A minibinder against a cyanobacterial IS200-like transposase domain

The surface covered by the binder was largely helical, a patch of exposed phenylalanines bordered by charged side chains, with a strand and the proline-containing C-terminal tail alongside. It belonged to a transposase IS200-like domain-containing protein from Cyanophyceae, and the binder was a 70-residue miniprotein with four helices.

Target sequence: MKYNPDIHNRQSIRLRGYDYSQPGAYFVTICIYHKQCLLGEIKDQTVMLNCYGEVVKFNWFNLTRVYPLIQLDSFVIMPNHIHGIIILTDHSHTLSKVVQGFKTFSSRRINQLRSLSKVPVWQRGYYEHIIRDENALQKIREYIVNNPYNWNQDEMHPSHQFPISQNITTPLGRASAVNETSPPEF

Starting binder sequence: DALEQVFVLYLRYKVRNEGYDPKQLAALLKKFMGGDDFDEYAREYFPDYSVDEVRSKLKRAVDRVEAEAQ

The predicted pose of the binder on its target:
């Protein structure tokens, strides 16, 4: 069975009574506001991140510094959303606190780069799924790795949405794919 | 060092997963680290560190990732 959280649950719905500070592996999906393709584009089944996408990448890994007791597994940055696996190794922080930290730090930097303040970068809420066994973990890792390959069929692809999400522009000189000719943005 | 390790993870991902040539990436980052844009970036995003500390951590991360690719 092909697992696709974007089709099965598009709202952040938490399990009643579940303690999201428990140690465990959690699959998350975090979407750009209005599903705008702010972070880059897909070319030849490869994600070509722009400067905003590079900020998201850095701030994902920076979670290990801000929250030293989490671990990160597979993740992918798509043009208008990310998927990732966050492993809580103890009870120090809830999943929602970790995700909120990621949103806060990445949106602050993105807004600085685009010379805006208090403009939303991320959709409110996020999708979460508790990974309960090794088989589920492996299926979710595979889903994450294959996400760029399946972009044309992705429910979040602009061809499956109203056209307004395609009108987001990036600041001049910063929206190129970051390959060999551009310094990375952190 | 936690910040240095974040730089390592970020750069490893670019080399291993995004196909960046480690020597070219190192050259780009050394140019970035020597510019005024880096100083402004370091002060804004890492206020708990001096600019020189951030530069040193990034340089060590670049050197590690370049060496690993050999």
């Amino acid at each position: 069975m092909k697992y696709n959280p974007d089709i099965h649950n598009r709202q952040s719905i938490r399990l009643r009574g579940y303690d999201y500070s428990q140690p465990g592996a959690y699959f998350v999906t975090i979407c750009i506001y209005h599903k705008q393709c702010l972070l880059g584009e897909i070319k030849d089944q490869t994600v070509m991140l722009n400067c905003y996408g590079e900020v998201v990448k850095f701030n994902w890994f920076n979670l290990t510094r801000v929250y030293p007791l989490i671990q990160l597994d597979s993740f992918v940055i798509m043009p208008n959303h990310i998927h990732g696996i966050i492993i809580l190794t103890d009870h120090s922080h809830t999943l929602s606190k970790v995700v909120q930290g990621f949103k806060t730090f990445s949106s602050r930097r993105i807004n600085q780069l685009r010379s805006l303040s208090k403009v939303p970068v991320w959709q409110r809420g996020y999708y979460e799924h508790i990974i309960r066994d090794e088989n589920a973990l492996q299926k979710i890792r595979e889903y994450i790795v294959n996400n760029p390959y399946n972009w044309n069929q992705d429910e979040m692809h602009p061809s499956h949405q109203f056209p307004i999400s395609q009108n987001i522009t990036t600041p001049l000189g910063r929206a190129s794919a970051v390959n060999e000719t551009s310094p990375p943005e952190f | 060092d936690a910040l240095e390790q974040v730089f390592v993870l970020y750069l490893r991902y670019k080399v291993r997963n995004e196909g960046y040539d480690p020597k070219q990436l190192a050259a780009l980052l050394k140019k970035f680290m020597g510019g005024d844009d880096f100083d402004e970036y370091a002060r804004e995003y890492f206020p708990d560190y001096s600019v020189d500390e951030v530069r040193s951590k990034l340089k060590r991360a670049v050197d590690r990732v370049e060496a690993e690719a050999q």

The binder's first helix lay along target residues E54, K57, F58, F61, N62 and R65. Its second and fourth helices met the tail, which ends in F186, and its third reached R109 and Q112 of the target. Each design was made from the incumbent, the most favorable sequence up to that point, and compared with it. All structures and effects on binding described here came from computation rather than measurement.

The first design combined Y20->T, L29->I and L58->V, and was predicted to stabilize the complex. Binder position 20, in a loop, had no lasting contact with the target in either form. On the second helix, L29 had touched target P184 and F186, whereas isoleucine touched only P184. On the fourth, the shorter valine lost the leucine's contact with F186. Binder K14 meanwhile settled against target K57. These changes did not readily explain the gain, and no single mutation could be credited. All three were carried forward in the new incumbent.

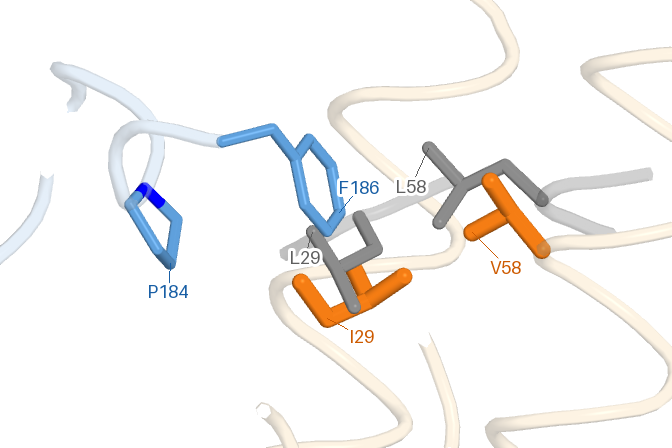
L29->I and L58->V near target P184 and F186, with old side chains in gray, new ones in orange and target residues in blue. Only one of the repeated predictions is pictured each time, with dashes for its possible hydrogen bonds; some don't hold up in repeat predictions, and the text doesn't count them.

With L9->Y, the modelled interface deteriorated. Leucine and tyrosine both rested against target F61 from the first helix, so the larger, more polar side chain found no new partner. Nearby, the hydrogen bond from binder Y13 to the target backbone moved from F75 to I77, which suggested that the added bulk disturbed the local fit. Leucine was retained.

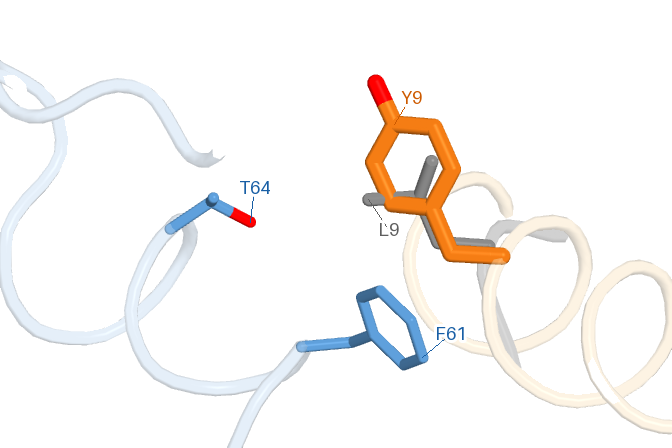
L9->Y beside target F61 and T64.

F32->M was predicted to destabilize the complex severely. In the incumbent, this second-helix phenylalanine lay against P183 of the target's tail, whereas the methionine variant could not be placed reliably on the target. Aromatic rings stack well against proline, and a flexible chain was probably a poor substitute for that flat face.

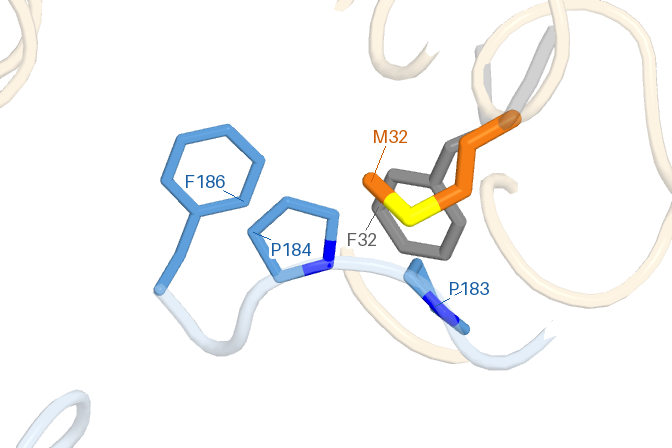
F32->M, overlaid on the incumbent's pose, with target P183, P184 and F186.

Y10->V also brought a large deterioration of the modelled interface. From the first helix, Y10 had contacted target K57, F58 and F186 while hydrogen bonding to E54 and the backbone of E185, thereby linking the target's helix to its tail. No dependable binding mode emerged with valine, which has neither the reach nor the polar group to make that link.

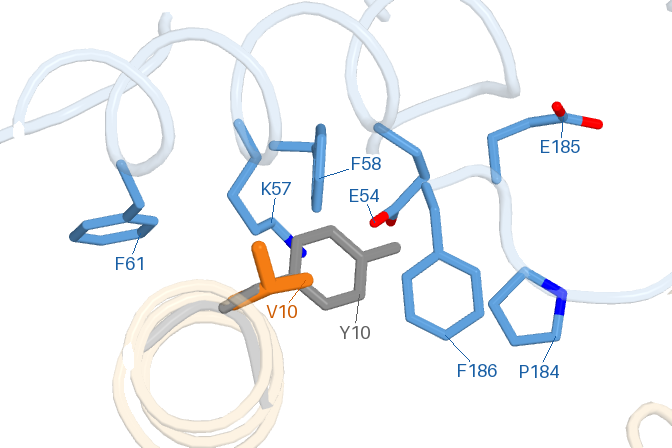
Y10->V, overlaid on the incumbent's pose, among target E54, K57, F58, E185 and F186.

The next design carried Y10->F, and the complex was again predicted to be much less stable. Its position on the target was uncertain even though the ring had been preserved. Since phenylalanine lacks only the hydroxyl, the two results together suggested that the tyrosine's hydrogen bonding, to target E54 and perhaps the tail backbone, was needed in addition to its nonpolar surface.

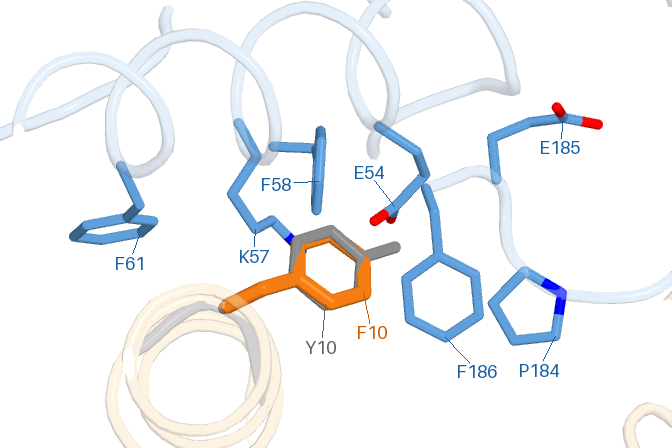
Y10->F, overlaid on the incumbent's pose, among target E54, K57, F58, E185 and F186.

On mutation of E18->A, the modelled interface deteriorated sharply. This first-helix glutamate had formed a salt bridge with target K57 while lying close to the like charge of target E54. Alanine removed both the attraction and the repulsion, and left no well-defined complex. The salt bridge was presumably worth more than the repulsion cost.

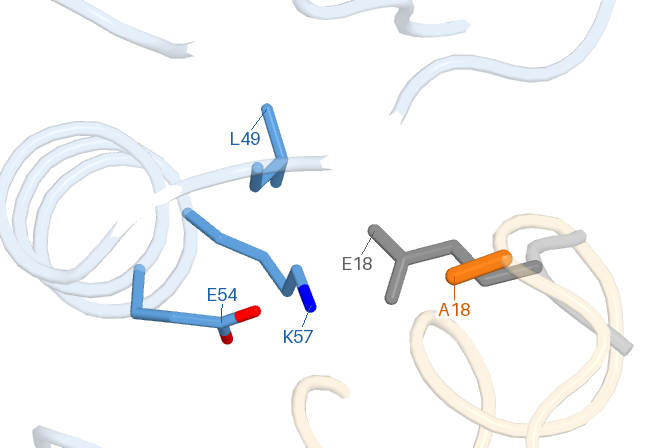
E18->A, overlaid on the incumbent's pose, near target L49, E54 and K57.

Together, Y13->E, E18->Y and F32->I were predicted to destabilize the complex greatly. Binder Y13 had nestled against target K57, F61 and F75 and hydrogen bonded to the F75 backbone, a largely nonpolar setting ill suited to a carboxylate. The design also gave up the charge that paired with K57 and the ring that met P183. It could not be positioned with any certainty, and the loss could not be apportioned among the mutations.

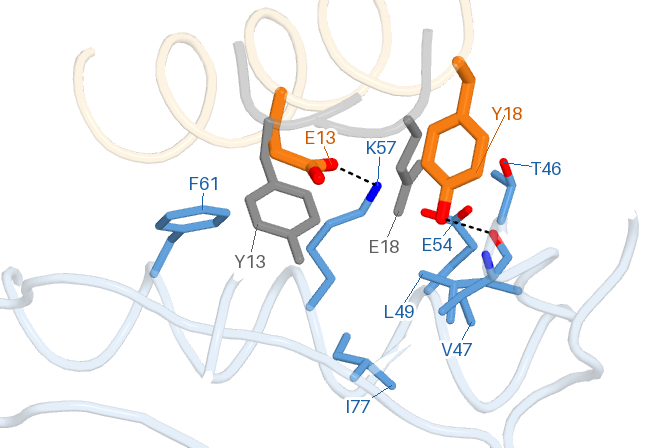
Y13->E and E18->Y near target L49, E54, K57, F61 and I77.

Y13->F, made alone, caused a steep decline in predicted stability. Phenylalanine could in principle have covered the same target residues, but it could not donate a hydrogen bond to the F75 backbone, and the variant had no reliable placement. The hydroxyl thus appeared to matter, although that particular bond was an incomplete explanation, since the starting design had bound in the model without it.

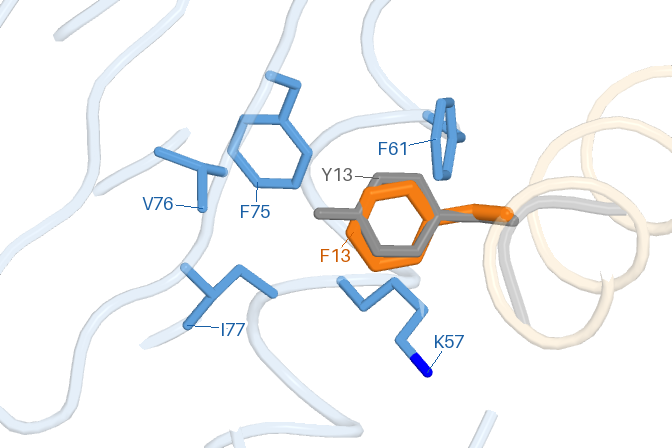
Y13->F, overlaid on the incumbent's pose, with target K57, F61, F75 and I77.

V6->T left the modelled interface essentially as favorable as before. Threonine has nearly the shape of valine, and at this first-helix position it kept the contacts with target F58, F61 and N62 while adding a hydrogen bond to N62. That bond may only have repaid the cost of taking a hydroxyl out of water. The incumbent kept its valine.

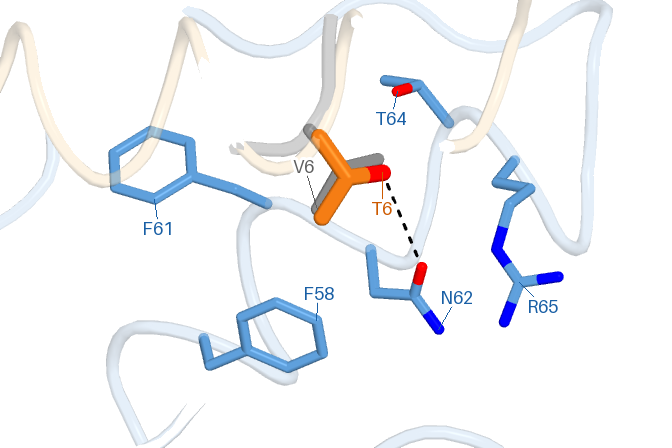
V6->T among target F58, F61, N62 and R65.

Y45->E was predicted to be strongly destabilizing, with no clear binding mode remaining. In this incumbent, the third-helix tyrosine made no persistent contact with the target, so lost contacts did not account for the result. The ring may have supported the binder's own structure, or a charge may have been poorly accommodated there.

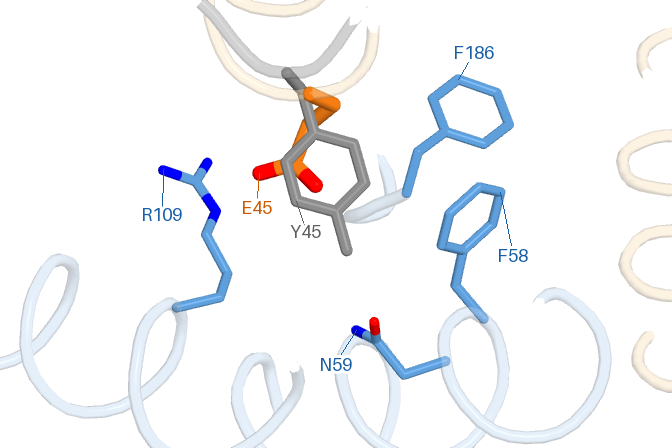
Y45->E, overlaid on the incumbent's pose, near target F58, N59, R109 and F186.

With E44->D, the modelled interface improved. Both acidic residues hydrogen bonded from the third helix to target Q112, but aspartate is shorter by a methylene, and the binder shifted on the target. Binder V58 now reached target F186, F32 lay against F186 instead of P183, and Y45 met R108 and R109. Binder Y13 lost its bond to the F75 backbone, and K14 no longer leaned on K57, though it stayed nearby. The gain probably came from this reseating as a whole. The design became the incumbent.

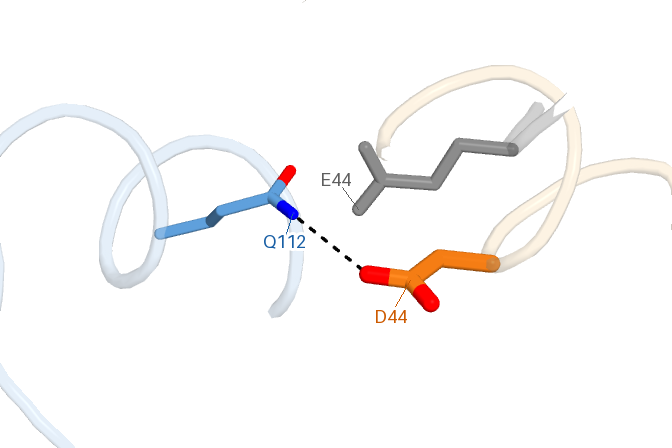
E44->D beside target Q112.

The charge reversal K14->E was predicted to destabilize the complex markedly. On the first helix, lysine had formed a salt bridge with target E54 while sitting near K57. Glutamate did the opposite, pairing with K57 and approaching the like charge of E54. The binder moved, and although Y13 regained its bond to the F75 backbone, F7 and Y10 lost target F186 and Y41 lost R109. The two salt bridges were evidently not interchangeable, perhaps because binder E18 already served K57.

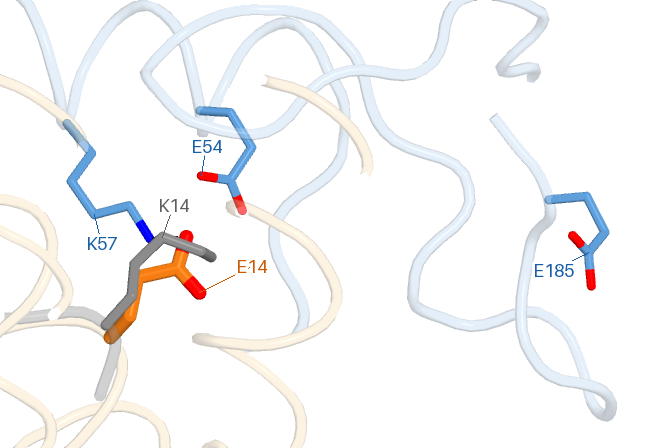
K14->E with target E54, K57 and E185.

A design with K14->A, L28->Q and Y45->E gave a deterioration of the modelled interface. Alanine surrendered the salt bridge to target E54 and only grazed K57. On the second helix, position 28 exchanged target T181 for P171. Y45 had lain against target R108 and R109 and hydrogen bonded to their backbone, whereas E45 formed salt bridges with R109 and R174 and a hydrogen bond to the A175 backbone. The binder shifted, and Y13 bonded to the backbone of target I77, but F7 and Y10 again lost F186 and Y41 lost R109. The new polar contacts apparently did not make up for the losses, though no mutation could be singled out.

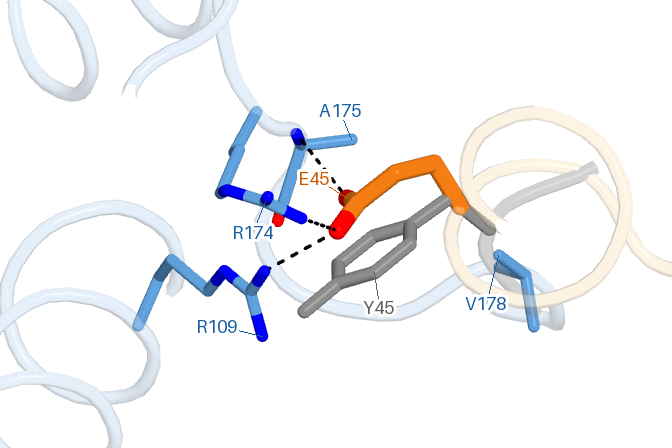
Y45->E, with the earlier binder overlaid on the new pose, near target R109, R174, A175 and V178.

For V6->T, E18->F and Y45->F in combination, the predicted destabilization was large, and the binder's location became uncertain. The design replaced the valine beside target F58 and F61, removed the salt bridge to K57, and deleted the hydroxyl that bonded to the backbone of R108 and R109. Threonine had been neutral in an earlier incumbent and E18->A had been very costly, so the lost charge was a plausible cause, but it was not isolated here.

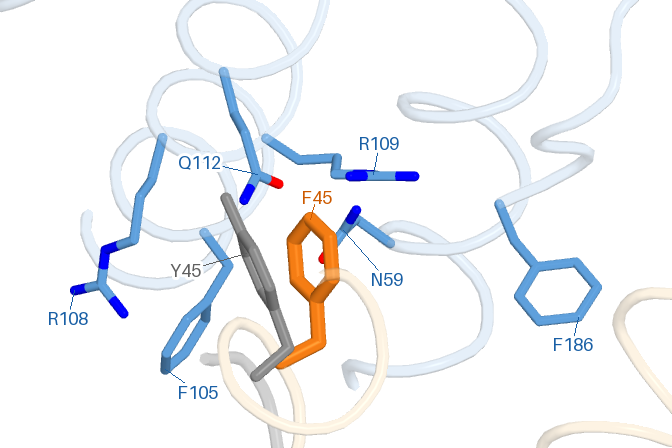
Y45->F, overlaid on the incumbent's pose, near target F105, R108, R109 and Q112.

The modelled interface deteriorated badly with Y10->M, F32->Y and Y45->F. Methionine could not reproduce the tyrosine's hydrogen bond to target E54, position 32 gained a polar group near target F186, and position 45 lost its backbone hydrogen bonds. No trustworthy arrangement of the complex was obtained. The result was consistent with the other replacements of Y10, although the accompanying mutations could have contributed.

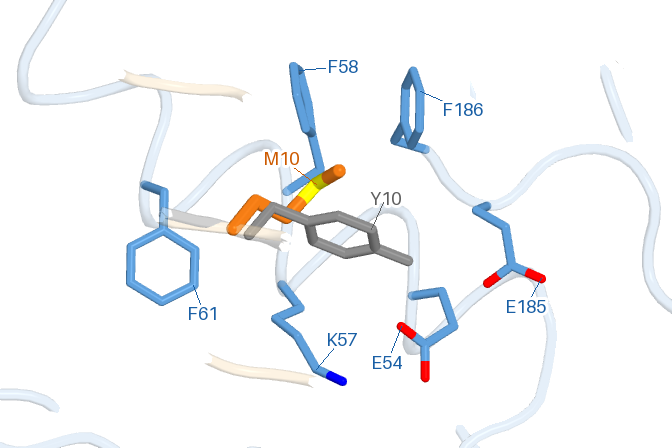
Y10->M, overlaid on the incumbent's pose, among target E54, K57, F58 and F186.

V6->W, E18->D and Y45->D were jointly predicted to destabilize the complex severely, and the binder found no well-defined site. Tryptophan may have been too large for the space valine occupied among target F58, F61, N62 and R65. Aspartate at position 18 kept the charge but had less reach toward K57, and at position 45 it removed the ring lying against R108 and R109. Any of these could have been responsible.

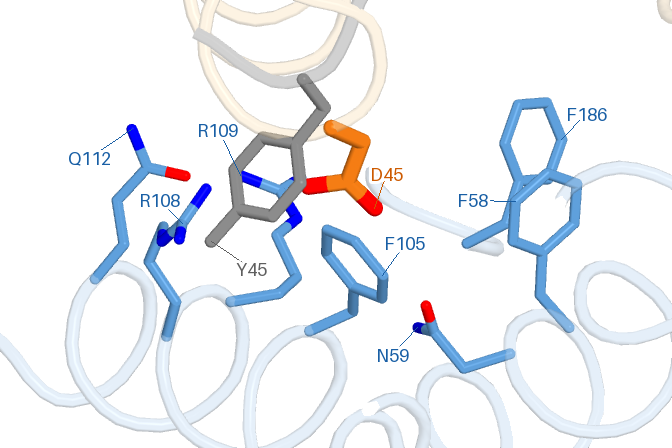
Y45->D, overlaid on the incumbent's pose, near target F105, R108, R109 and Q112.

Y45->F by itself was predicted to stabilize the complex. Phenylalanine gave up the hydrogen bonds to the backbone of target R108 and R109 but stayed against both arginines, whose long side chains make good partners for an aromatic ring. Binder L28 also gained contact with target P184. The ring thus seemed to be the useful part of the residue, and the earlier combinations containing Y45->F had probably suffered from their other mutations. This design replaced the incumbent.

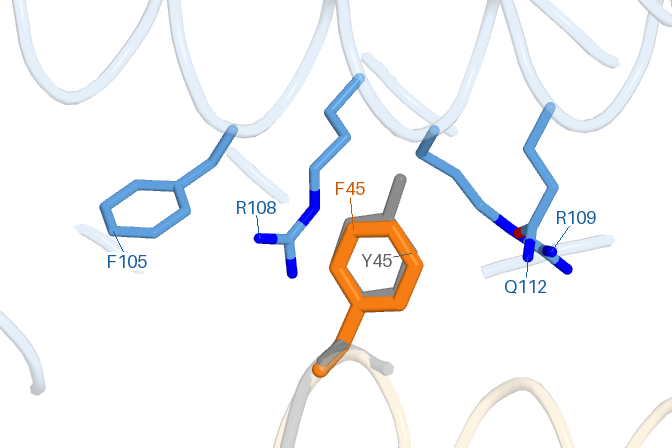
Y45->F with target F105, R108, R109 and Q112.

That design was the best overall, carrying Y20->T, L29->I, E44->D, Y45->F and L58->V. Its interface was modelled with confidence, and the complex was predicted to be much more stable than the starting one.

Final binder sequence: DALEQVFVLYLRYKVRNEGTDPKQLAALIKKFMGGDDFDEYARDFFPDYSVDEVRSKVKRAVDRVEAEAQ

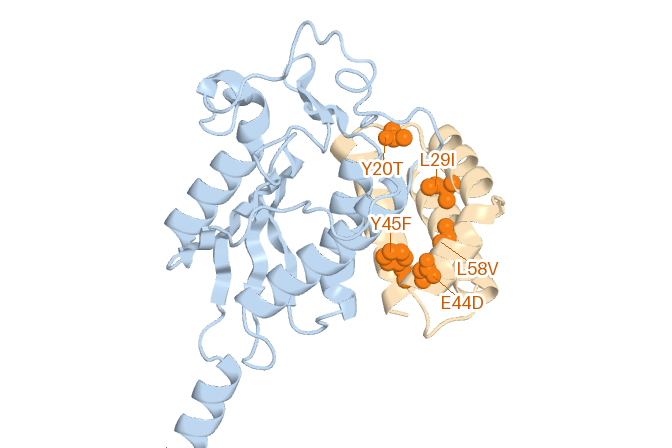
The whole final complex, with the target in pale blue, the binder in pale orange and side chains that differ from the start as orange spheres.

Against this target, the predictions favored a first helix that supplied both nonpolar surface and well-placed polar groups. Binder position 10 called for tyrosine, covering target F58 and F186 and hydrogen bonding to E54, and position 13 for tyrosine against K57, F61 and F75. Lysine at 14 and glutamate at 18 complemented the target's E54 and K57, respectively. Valine or threonine suited position 6, and leucine was preferred to tyrosine at 9. The target's terminal F186 was also enclosed by binder F7, I29, F32, Y41 and V58, with phenylalanine preferred to methionine at 32. On the third helix, the models favored aspartate at 44 beside target Q112 and phenylalanine at 45 against R108 and R109.

The changes to avoid, by the same predictions, were removing the hydroxyl at binder position 10 or 13, reversing the charge at 14, removing the charge at 18, and placing an acidic residue at 45. New hydrogen bonds and salt bridges did not in themselves raise predicted stability, least of all when the binder loosened its hold on target F186.